Designing an antibody Fv against a YfiR family protein

A tyrosine on one of the target's helices stands out at this site, with three residues of the starting antibody gathered around it. The target is a YfiR family protein from Simiduia, and the sequence may cover just one domain. All structures and binding effects described here are model predictions, with no laboratory measurement behind them.

Target sequence: MTTILPHDAVAQDRKSSLKAAYIYYFTKFVYWPTESSTRRVCALGSSQDISDALDKVAQKSAGNIEVEFLEQTPDLDTSKCDIVFISNNLAKGQQVNQGTLLVVDEDIQHPEAAVKLVVVNNKLAFVINRTNAKSKNIEISAKLLGLAREVQE

Starting antibody: VH: QVQLQQPGAELVKPGTSMKLSCKASGYTFTDYFMHWVKQRPGQGLEWIGMIFPLIDIIKYNENFKSKATLTVDKSSSTAYMQFSSLTSEDSAVYYCVRDNEKDYGDPFILYYWGQGTTLTVSS VL: DIVLTQSPASLAVSLGQRATISCRASESLLFRGYDSLHWYQQKPGQPPKLLIFRASNLASGIPVRFSGSGSRTDFTLTINPVEADDVATYYCHQSYNVTMTFGSGTKLEIK

Predicted structure:
């Protein structure tokens, strides 16, 4: 008797791996005000699947990224973060410092988000808001802009 | 050492489909775009498109969207370009090319070239 | 698409003299203080080889007699002095847009 794995469980694991890969490659195509060989990714409200995927990417990065998992608190400090990734609606009001790229997961609405992950035709993609990135002194390469599903001004 | 291995020549009939291969070694295949470039005999270079192996980001030159399909096999570190319905206009040398790191300020510098596959479409 | 217009289409130069190849872009290629314009050399039966990146930076292993200059829309590749090994076709390439384009090429021969 053959056991069929749940489709939703497999799809969610693969999607989390892709989201982590996108966040890794944003570090390669975004220019911060300061130069650094290592970029700090701060994840806020991550599921276990996303947390595991981010840890795996950090391990494979050979020190190019470090990942820190933050909990929403009244005194949350994101000043050390090069990327803040918000994947929970409870954290969607989090503001970020100058020099931080704000990335939000699908279904998260944030007025200052520079990058939003989206699903289009069952494929992961992303939308860029250039004004929001520029307002934080973040410059986005032409390579990343050309790969975006949409670029908003 | 970065290496991109392509078959030297392919001879095919018009109206068929064909899949050109590019086997990569010497680097982490999923970390860089793979580009494809066409060169007809005695003529210049045309950028066909690129694919990012880790996540299915694919961009095509508009002139090639209906002609070519870019794919990868991550397990074998191999990039592919498949043609729809070949014509004599498709006879050319086809290069796969890996770009460079972001650290050079322009990640689309076409630095590492395969030796090219000469495709001949003959009736 | 960004059009790159190379001139001349062909060039014959005596050994030891200067060769100058022009590339003009239909729009500015300036990005973050540098130009997304690159030069390649292609010898018969070989793939292109990078000579100059971002208008003026010499690629690794390329002799200093190759140089690039220009900005925004007007770019120049200079070979000085020209040597026999320089017989090739030269292409400019823009990566300012995702849809990349090449110049039509300049064939260099020894007079």
């Amino acid at each position: 008797m053959t056991t069929i794995l749940p489709h939703d469980a497999v799809a969610q694991d693969r999607k989390s791996s892709l989201k982590a890969a996108y966040i890794y490659y944003f570090t390669k195509f975004v220019y911060w005000p300061t130069e650094s060989s290592t970029r700090r990714v701060c994840a806020l409200g991550s599921s276990q699947d996303i947390s595991d995927a981010l840890d795996k990417v950090a391990q494979k990065s050979a020190g190019n990224i470090e990942v820190e998992f933050l909990e929403q608190t009244p005194d949350l400090d994101t000043s050390k973060c090069d990327i803040v990734f918000i994947s929970n609606n409870l954290a969607k009001g989090q503001q970020v410092n100058q020099g931080t790229l704000l990335v939000v997961d699908e279904d998260i609405q944030h007025p200052e988000a520079a990058v939003k992950l989206v699903v289009v035709n069952n494929k992961l993609a992303f939308v860029i808001n250039r004004t929001n990135a520029k307002s934080k002194n973040i410059e986005i390469s032409a390579k990343l802009l050309g790969l975006a599903r949409e670029v908003q001004e | 050492q970065v290496q991109l291995q392509q078959p030297g020549a392919e001879l095919v009939k018009p109206g068929t489909s064909m899949k050109l291969s590019c086997k990569a070694s010497g680097y982490t295949f999923t970390d860089y775009f793979m580009h494809w470039v066409k060169q007809r005999p005695g003529q210049g270079l045309e950028w066909i498109g690129m694919i990012f192996p880790l996540i299915d980001i694919i961009k095509y030159n508009e002139n090639f969207k209906s002609k070519a399909t870019l794919t990868v096999d991550k397990s074998s570190s191999t990039a592919y370009m498949q043609f729809s319905s070949l014509t004599s206009e498709d006879s050319a040398v086809y290069y796969c090319v890996r770009d460079n790191e972001k650290d050079y300020g322009d990640p689309f510098i076409l630095y590492y070239w395969g030796q090219g596959t000469t495709l001949t479409v003959s009736s | 698409d960004i059009v790159l217009t190379q001139s001349p289409a062909s060039l014959a130069v005596s050994l030891g003299q200067r060769a100058t190849i022009s590339c003009r872009a239909s729009e500015s290629l300036l990005f973050r203080g540098y130009d997304s314009l690159h030069w390649y050399q292609q010898k018969p039966g070989q793939p292109p080889k990078l000579l100059i990146f971002r208008a003026s930076n010499l690629a690794s292993g390329i002799p200093v007699r190759f140089s690039g200059s220009g900005s925004r829309t007007d770019f120049t590749l200079t070979i000085n002095p020209v040597e026999a090994d320089d017989v090739a076709t030269y292409y400019c390439h823009q990566s300012y847009n995702v849809t990349m384009t090449f110049g039509s090429g300049t064939k260099l021969e020894i007079k």

HC and LC mark the antibody's heavy and light chains, numbered sequentially along each chain rather than by an antibody scheme. Each variant is made from the best design so far, called the parent, and compared with it.

At the start, HC Asp31, Phe52 and Leu54 surround that tyrosine, target Tyr25. HC Phe33, Met50, Ile57 and Lys59 cover target Leu147. The third heavy-chain loop, CDR-H3, reaches target Phe29 and Lys143, while LC Phe31 and Arg32 meet target Tyr31.

1. Q: HC Asp99, in CDR-H3, only grazes target Lys143. What happens with asparagine in its place?
A: The replacement is computed to be unfavorable, and the parent stays. The model no longer settles on a reliable placement for the antibody. Asparagine keeps the size of aspartate but lacks its charge, so attraction to the lysine may matter even without close contact.

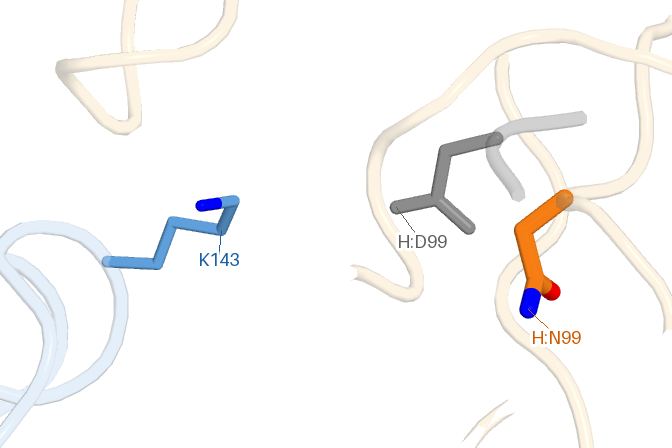
Asparagine in place of HC Asp99 near target Lys143, with the old side chain gray, the new one orange and the target blue. Here and below, any dashes link polar atoms that lie close in one sampled model; a bond that most other predictions lack is treated as absent in the text.

2. Q: HC Phe33, in CDR-H1, rests against target Phe29 and Leu147. How does tryptophan fare there?
A: It is computed to be neutral and is not kept. The antibody shifts, and the larger ring keeps target Leu147 while exchanging Phe29 for contact and a hydrogen bond with Tyr25. LC Arg32 stops lying against target Glu139. The gains and losses appear to cancel.

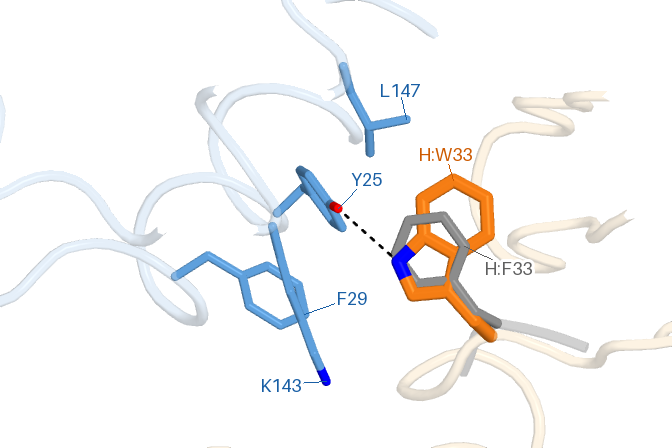
Tryptophan in place of HC Phe33, with target Tyr25, Phe29, Lys143 and Leu147.

3. Q: HC Gly105, in CDR-H3, makes only faint contact with target Tyr31. What does arginine in its place do?
A: This variant is computed to be strongly favorable and becomes the parent. The arginine lies against target Phe29, Val30, Tyr31 and Ser141, and its backbone forms a hydrogen bond with Tyr31. Next door, HC Tyr104 gains contact with target Tyr25 and Phe29. The long side chain probably covers surface that glycine leaves bare, and it may help seat the whole loop.

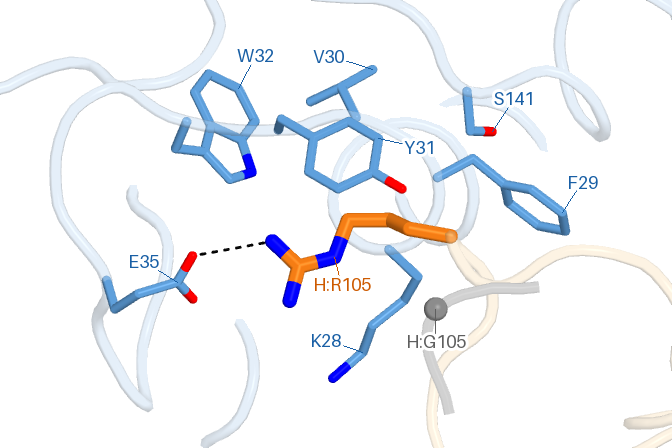
Arginine in place of HC Gly105, with the target stretch from Lys28 to Trp32, plus Glu35 and Ser141.

4. Q: HC Asn100, in CDR-H3, brushes target Lys143, and LC Tyr34, in CDR-L1, forms a hydrogen bond with target Tyr31. What follows from serine in place of HC Asn100 together with proline in place of LC Tyr34?
A: The pair is computed to be neutral, so the parent stands. Neither new residue holds a lasting contact with the target. The old contacts seem dispensable in this parent, though the two effects cannot be separated.

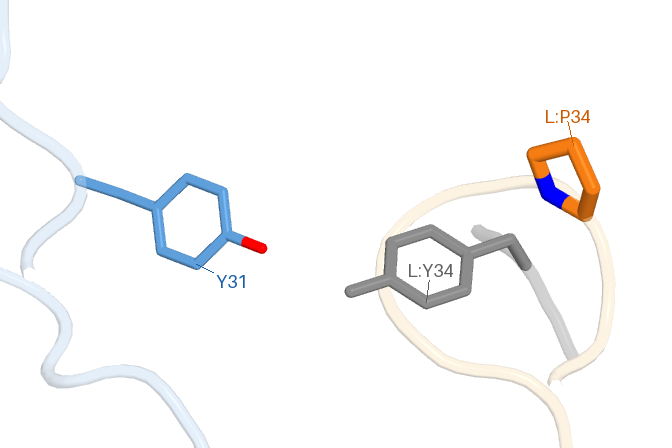
Proline in place of LC Tyr34, with target Tyr31.

5. Q: HC Arg105 touches target Phe29, Val30, Tyr31 and Ser141, with a hydrogen bond from its backbone to Tyr31. What if it becomes lysine?
A: The change is computed to be neutral, and arginine stays. Lysine keeps all these contacts except the one with target Ser141, while LC Tyr34 loses its hydrogen bond to target Tyr31. Both side chains are long, flexible and positive, which suggests that these shared traits matter more than arginine's particular tip.

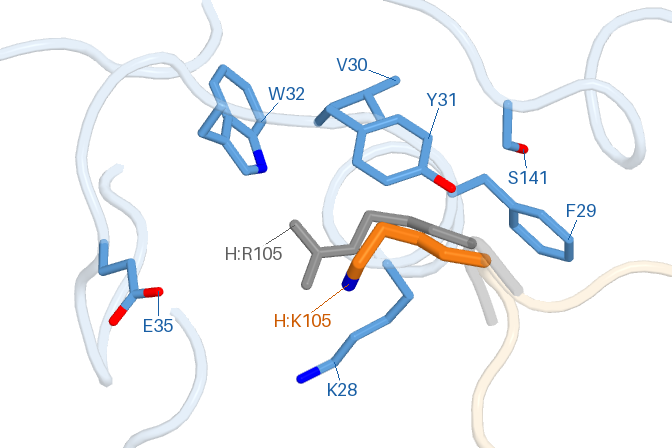
Lysine in place of HC Arg105, with target residues including Phe29, Val30, Tyr31 and Ser141.

6. Q: LC Phe31, in CDR-L1, sits against target Tyr31 and Glu139. What comes of tyrosine in its place?
A: The added hydroxyl is computed to be favorable, making this variant the parent. LC Tyr31 touches target Tyr31 and Ala142 and forms hydrogen bonds with the former and with the backbone of the latter. HC Arg105 gains a hydrogen bond to the backbone of target Val30, and LC Val98 reaches target Lys143. LC Arg32 no longer rests on target Glu139, and LC Tyr34 gives up its bond to target Tyr31. A ring with a polar tip likely suits this spot, where aromatic surface adjoins accessible backbone.

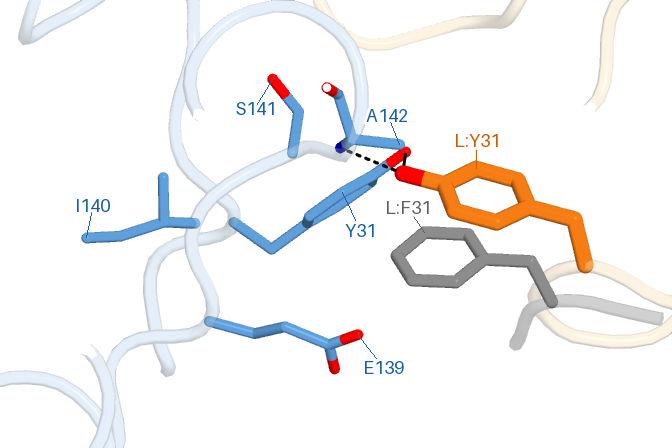
Tyrosine in place of LC Phe31, with target Tyr31 and the stretch from Glu139 to Ala142.

7. Q: HC Arg105 now spans target Lys28 through Tyr31 as well as Ser141, with hydrogen bonds to Tyr31 and the Val30 backbone. How does leucine fare in its place?
A: Leucine is computed to be strongly unfavorable and is dropped. No dependable arrangement of the complex emerges. A shorter, branched side chain with no charge or hydrogen-bond donor seems unable to do arginine's job, despite the nonpolar surface nearby.

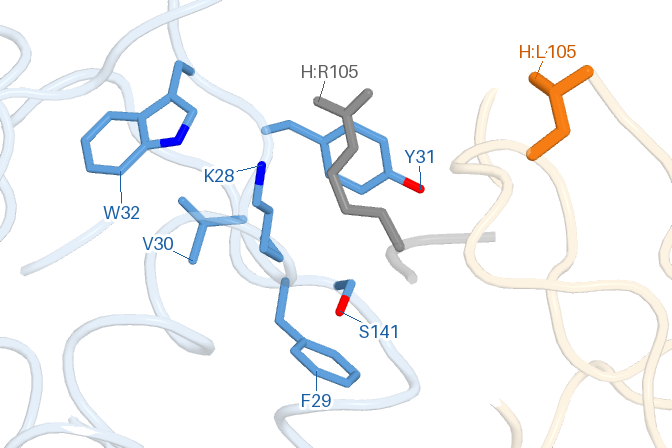
Leucine in place of HC Arg105, with target Lys28 through Trp32 and Ser141.

8. Q: With HC Arg105 still lying along target Lys28 through Tyr31 and Ser141, what does glutamate in its place do?
A: This replacement is computed to be strongly unfavorable, and the parent is retained. The antibody moves, leaving the glutamate only skimming target Lys143. HC Phe33 loses target Phe29, and HC Tyr104 loses target Tyr25 and Lys28. HC Asp99 gains a salt bridge to target Lys143 and HC Lys59 meets target Leu147, without making up the loss. A negative charge probably sits poorly by the backbone oxygens of this stretch and the nearby target Glu35.

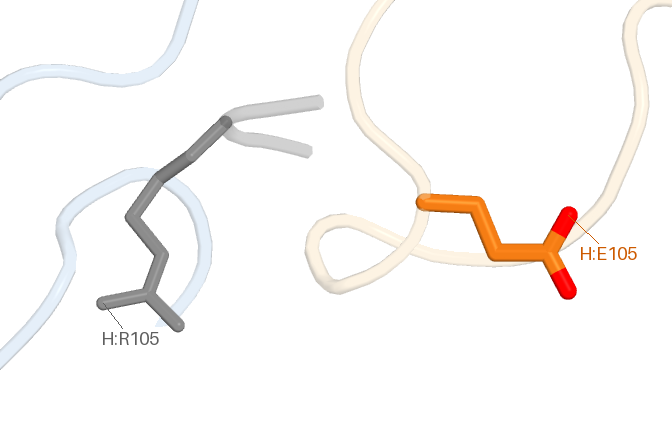
Close-up of glutamate in place of HC Arg105.

9. Q: HC Ile55, in CDR-H2, nestles against the helical target residues Leu18 and Tyr22. What happens with glycine there?
A: Removing the side chain is computed to be unfavorable, so isoleucine stays. Glycine makes only glancing contact with target Leu18, Ala21 and Tyr22. Farther off, HC Arg105 loses its bond to the target Val30 backbone, and LC Tyr31 no longer rests on target Tyr31. This hydrophobic helix face apparently needs nonpolar bulk against it.

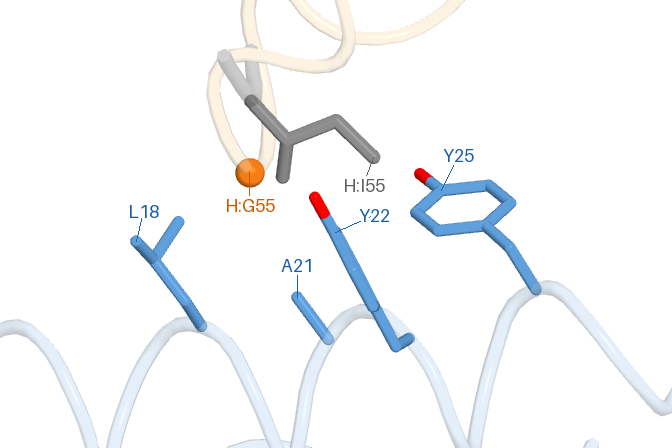
Glycine in place of HC Ile55, with target Leu18, Ala21, Tyr22 and Tyr25.

10. Q: HC Asp56, in CDR-H2, has no persistent contact with the target. What is the effect of threonine in its place?
A: The variant is computed to be neutral and is set aside. Threonine also stays clear of the target, which probably explains why losing the charge matters so little.

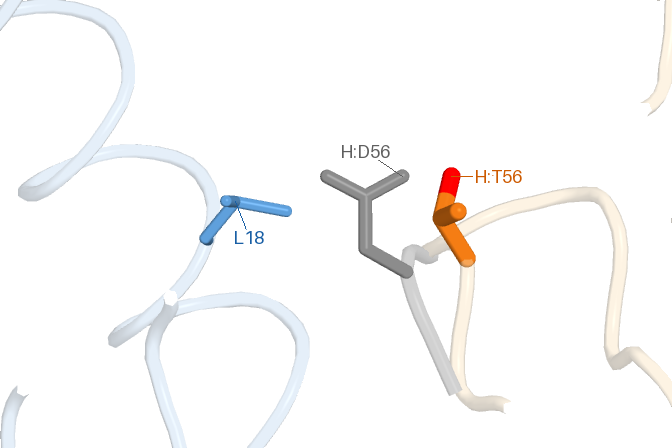
Threonine in place of HC Asp56, with target Leu18.

11. Q: HC Leu54, in CDR-H2, leans on target Tyr25. How does phenylalanine do there?
A: The ring is computed to be neutral, leaving the parent unchanged. It keeps target Tyr25 and adds Ala21. The position seems to have room for more bulk without rewarding it.

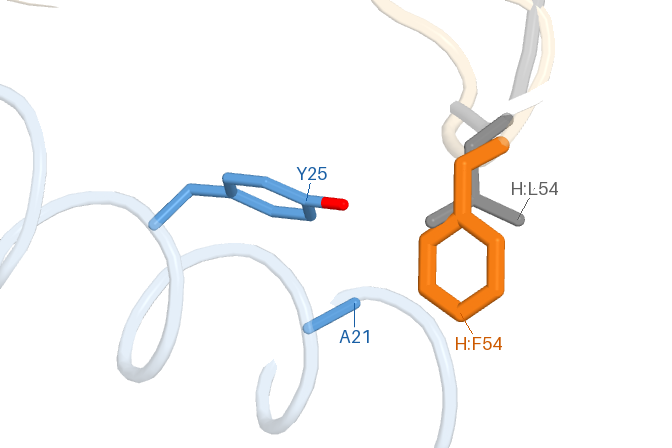
Phenylalanine in place of HC Leu54, with target Ala21 and Tyr25.

12. Q: HC Arg105 retains its contacts with target Lys28 through Tyr31 and Ser141. What follows from histidine in its place?
A: Histidine is computed to be unfavorable and is not carried forward. It touches target Phe29, Val30 and Tyr31 and forms hydrogen bonds with the backbone of Lys28 and Val30, but misses Ser141. LC Tyr31 parts from target Tyr31, and HC Tyr104 loses a backbone bond to target Lys143, although HC Lys59 and Asp99 gain contacts. Being shorter and mostly uncharged, histidine plausibly fills only part of the role, with its ability to donate hydrogen bonds softening the loss relative to leucine or glutamate.

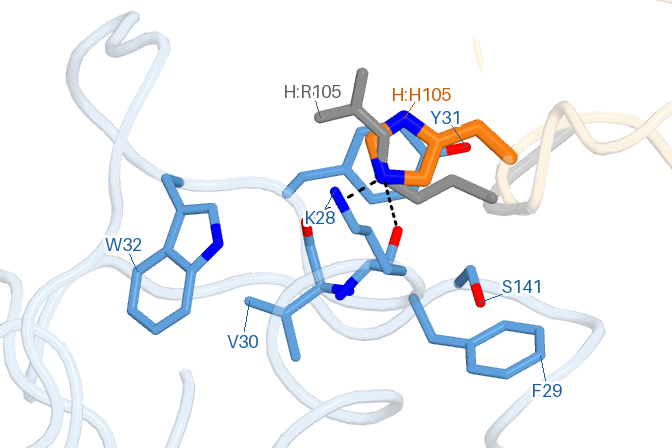
Histidine in place of HC Arg105, with target Lys28 through Trp32 and Ser141.

13. Q: HC Leu54 touches target Tyr25, and HC Ile55 touches target Leu18 and Tyr22. What comes of proline in place of HC Leu54 together with leucine in place of HC Ile55?
A: Together they are computed to be favorable, and the variant becomes the parent. Proline keeps target Tyr25, while the new leucine meets target Ala21, Tyr22 and Tyr25. HC Phe33, Phe52 and Lys59 gain target Lys143, Phe29 and Leu147, respectively. HC Tyr104, HC Arg105 and LC Tyr31 each lose a hydrogen bond. Proline may stiffen the loop and leucine may fit the helix more closely, but neither can be credited alone.

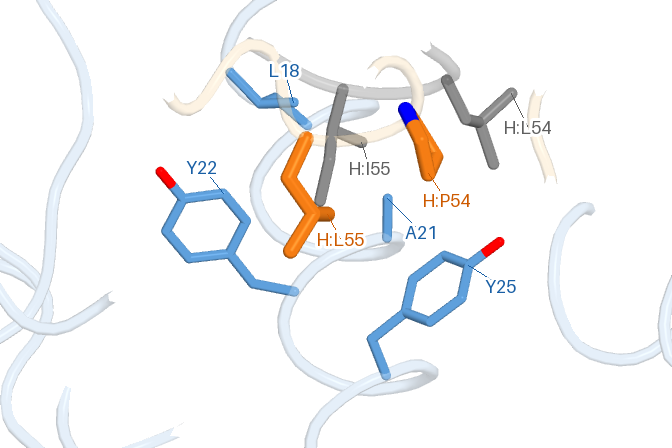
Proline in place of HC Leu54 and leucine in place of HC Ile55, with target Leu18, Ala21, Tyr22 and Tyr25.

14. Q: HC Glu101, in CDR-H3, holds no regular contact with the target. What does aspartate in its place do?
A: The shorter acid is computed to be neutral, and the parent remains. It just brushes target Lys143, while HC Asp106 loses its backbone hydrogen bond to that lysine. With the charge preserved at a peripheral position, length seems to matter little.

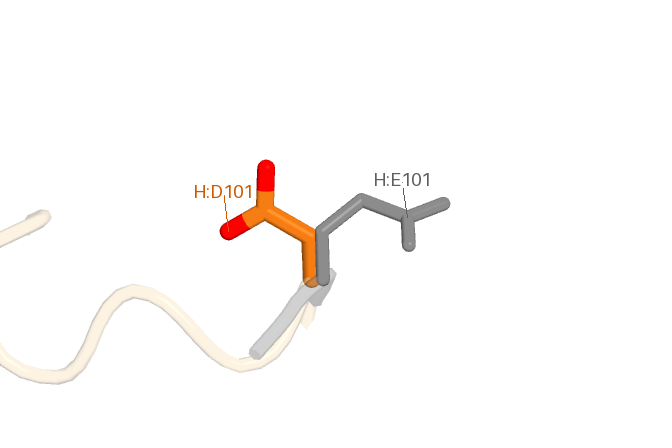
Aspartate in place of HC Glu101, with no target residue near enough to be drawn.

15. Q: HC Phe108, in CDR-H3, lies against target Lys143. What happens with serine there?
A: Serine is computed to be neutral and is not adopted. It forms a hydrogen bond with target Lys143, while HC Asn100 loses one. HC Arg105 regains target Lys28 and LC Tyr31 regains target Tyr31, but HC Lys59 lets go of target Leu147 and Ala148. Lysine has a nonpolar stem and a charged tip, so either a ring or a hydroxyl may serve beside it.

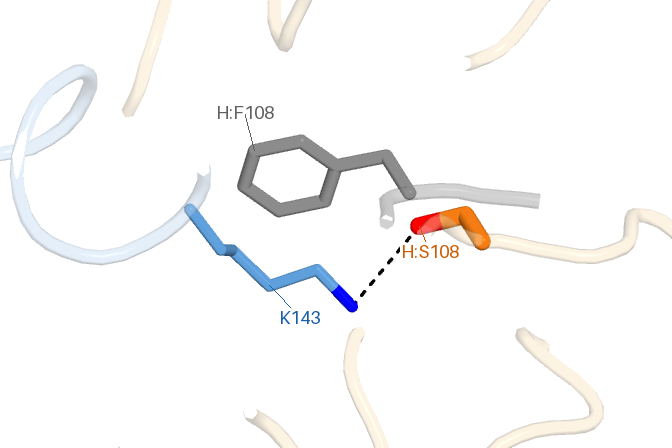
Serine in place of HC Phe108, with target Lys143.

The best design overall is variant 13, which carries HC Pro54, Leu55 and Arg105 along with LC Tyr31. It is computed to be strongly favorable relative to the start, and its interface is predicted with confidence.

Final antibody: VH: QVQLQQPGAELVKPGTSMKLSCKASGYTFTDYFMHWVKQRPGQGLEWIGMIFPPLDIIKYNENFKSKATLTVDKSSSTAYMQFSSLTSEDSAVYYCVRDNEKDYRDPFILYYWGQGTTLTVSS VL: DIVLTQSPASLAVSLGQRATISCRASESLLYRGYDSLHWYQQKPGQPPKLLIFRASNLASGIPVRFSGSGSRTDFTLTINPVEADDVATYYCHQSYNVTMTFGSGTKLEIK

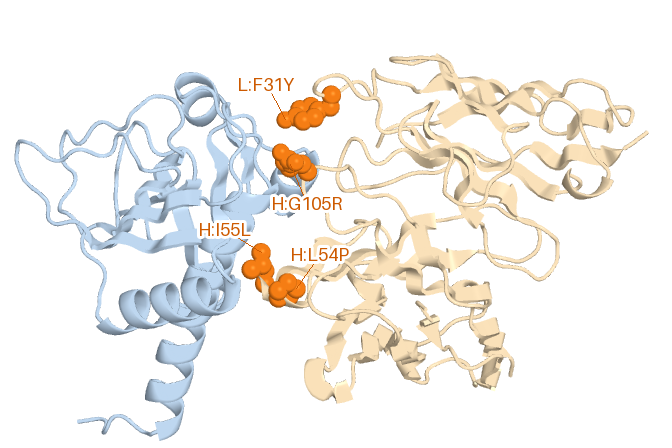
The whole final complex, with the target pale blue, the antibody pale orange and the side chains that differ from the start as orange spheres.

What does this target want from a binder? Above all, the predictions favor a long, positive side chain at HC position 105, lying along target Phe29, Val30 and Tyr31. Arginine and lysine perform alike there. They also favor a hydroxyl-bearing ring at LC position 31, which in the final design touches target Ser141 and Ala142 and bonds to the backbone of Ile140. Beside it, LC Arg32 forms a salt bridge with target Glu139.

Against the helix carrying target Ala21, Tyr22 and Tyr25, the predictions favor nonpolar side chains, with HC Pro54 and Leu55 the best pairing tried. HC Phe33, Phe52, Ile57 and Tyr104 extend that cover to target Phe29 and Leu147. Target Lys143 is modelled with an acidic partner, HC Asp99, which appears worth keeping.

The predictions disfavor glycine, leucine, glutamate or histidine at HC position 105, glycine at HC position 55 and asparagine at HC position 99. Extra bulk at HC positions 33 and 54, and the replacements tried at HC positions 56, 101 and 108, bring no clear predicted gain.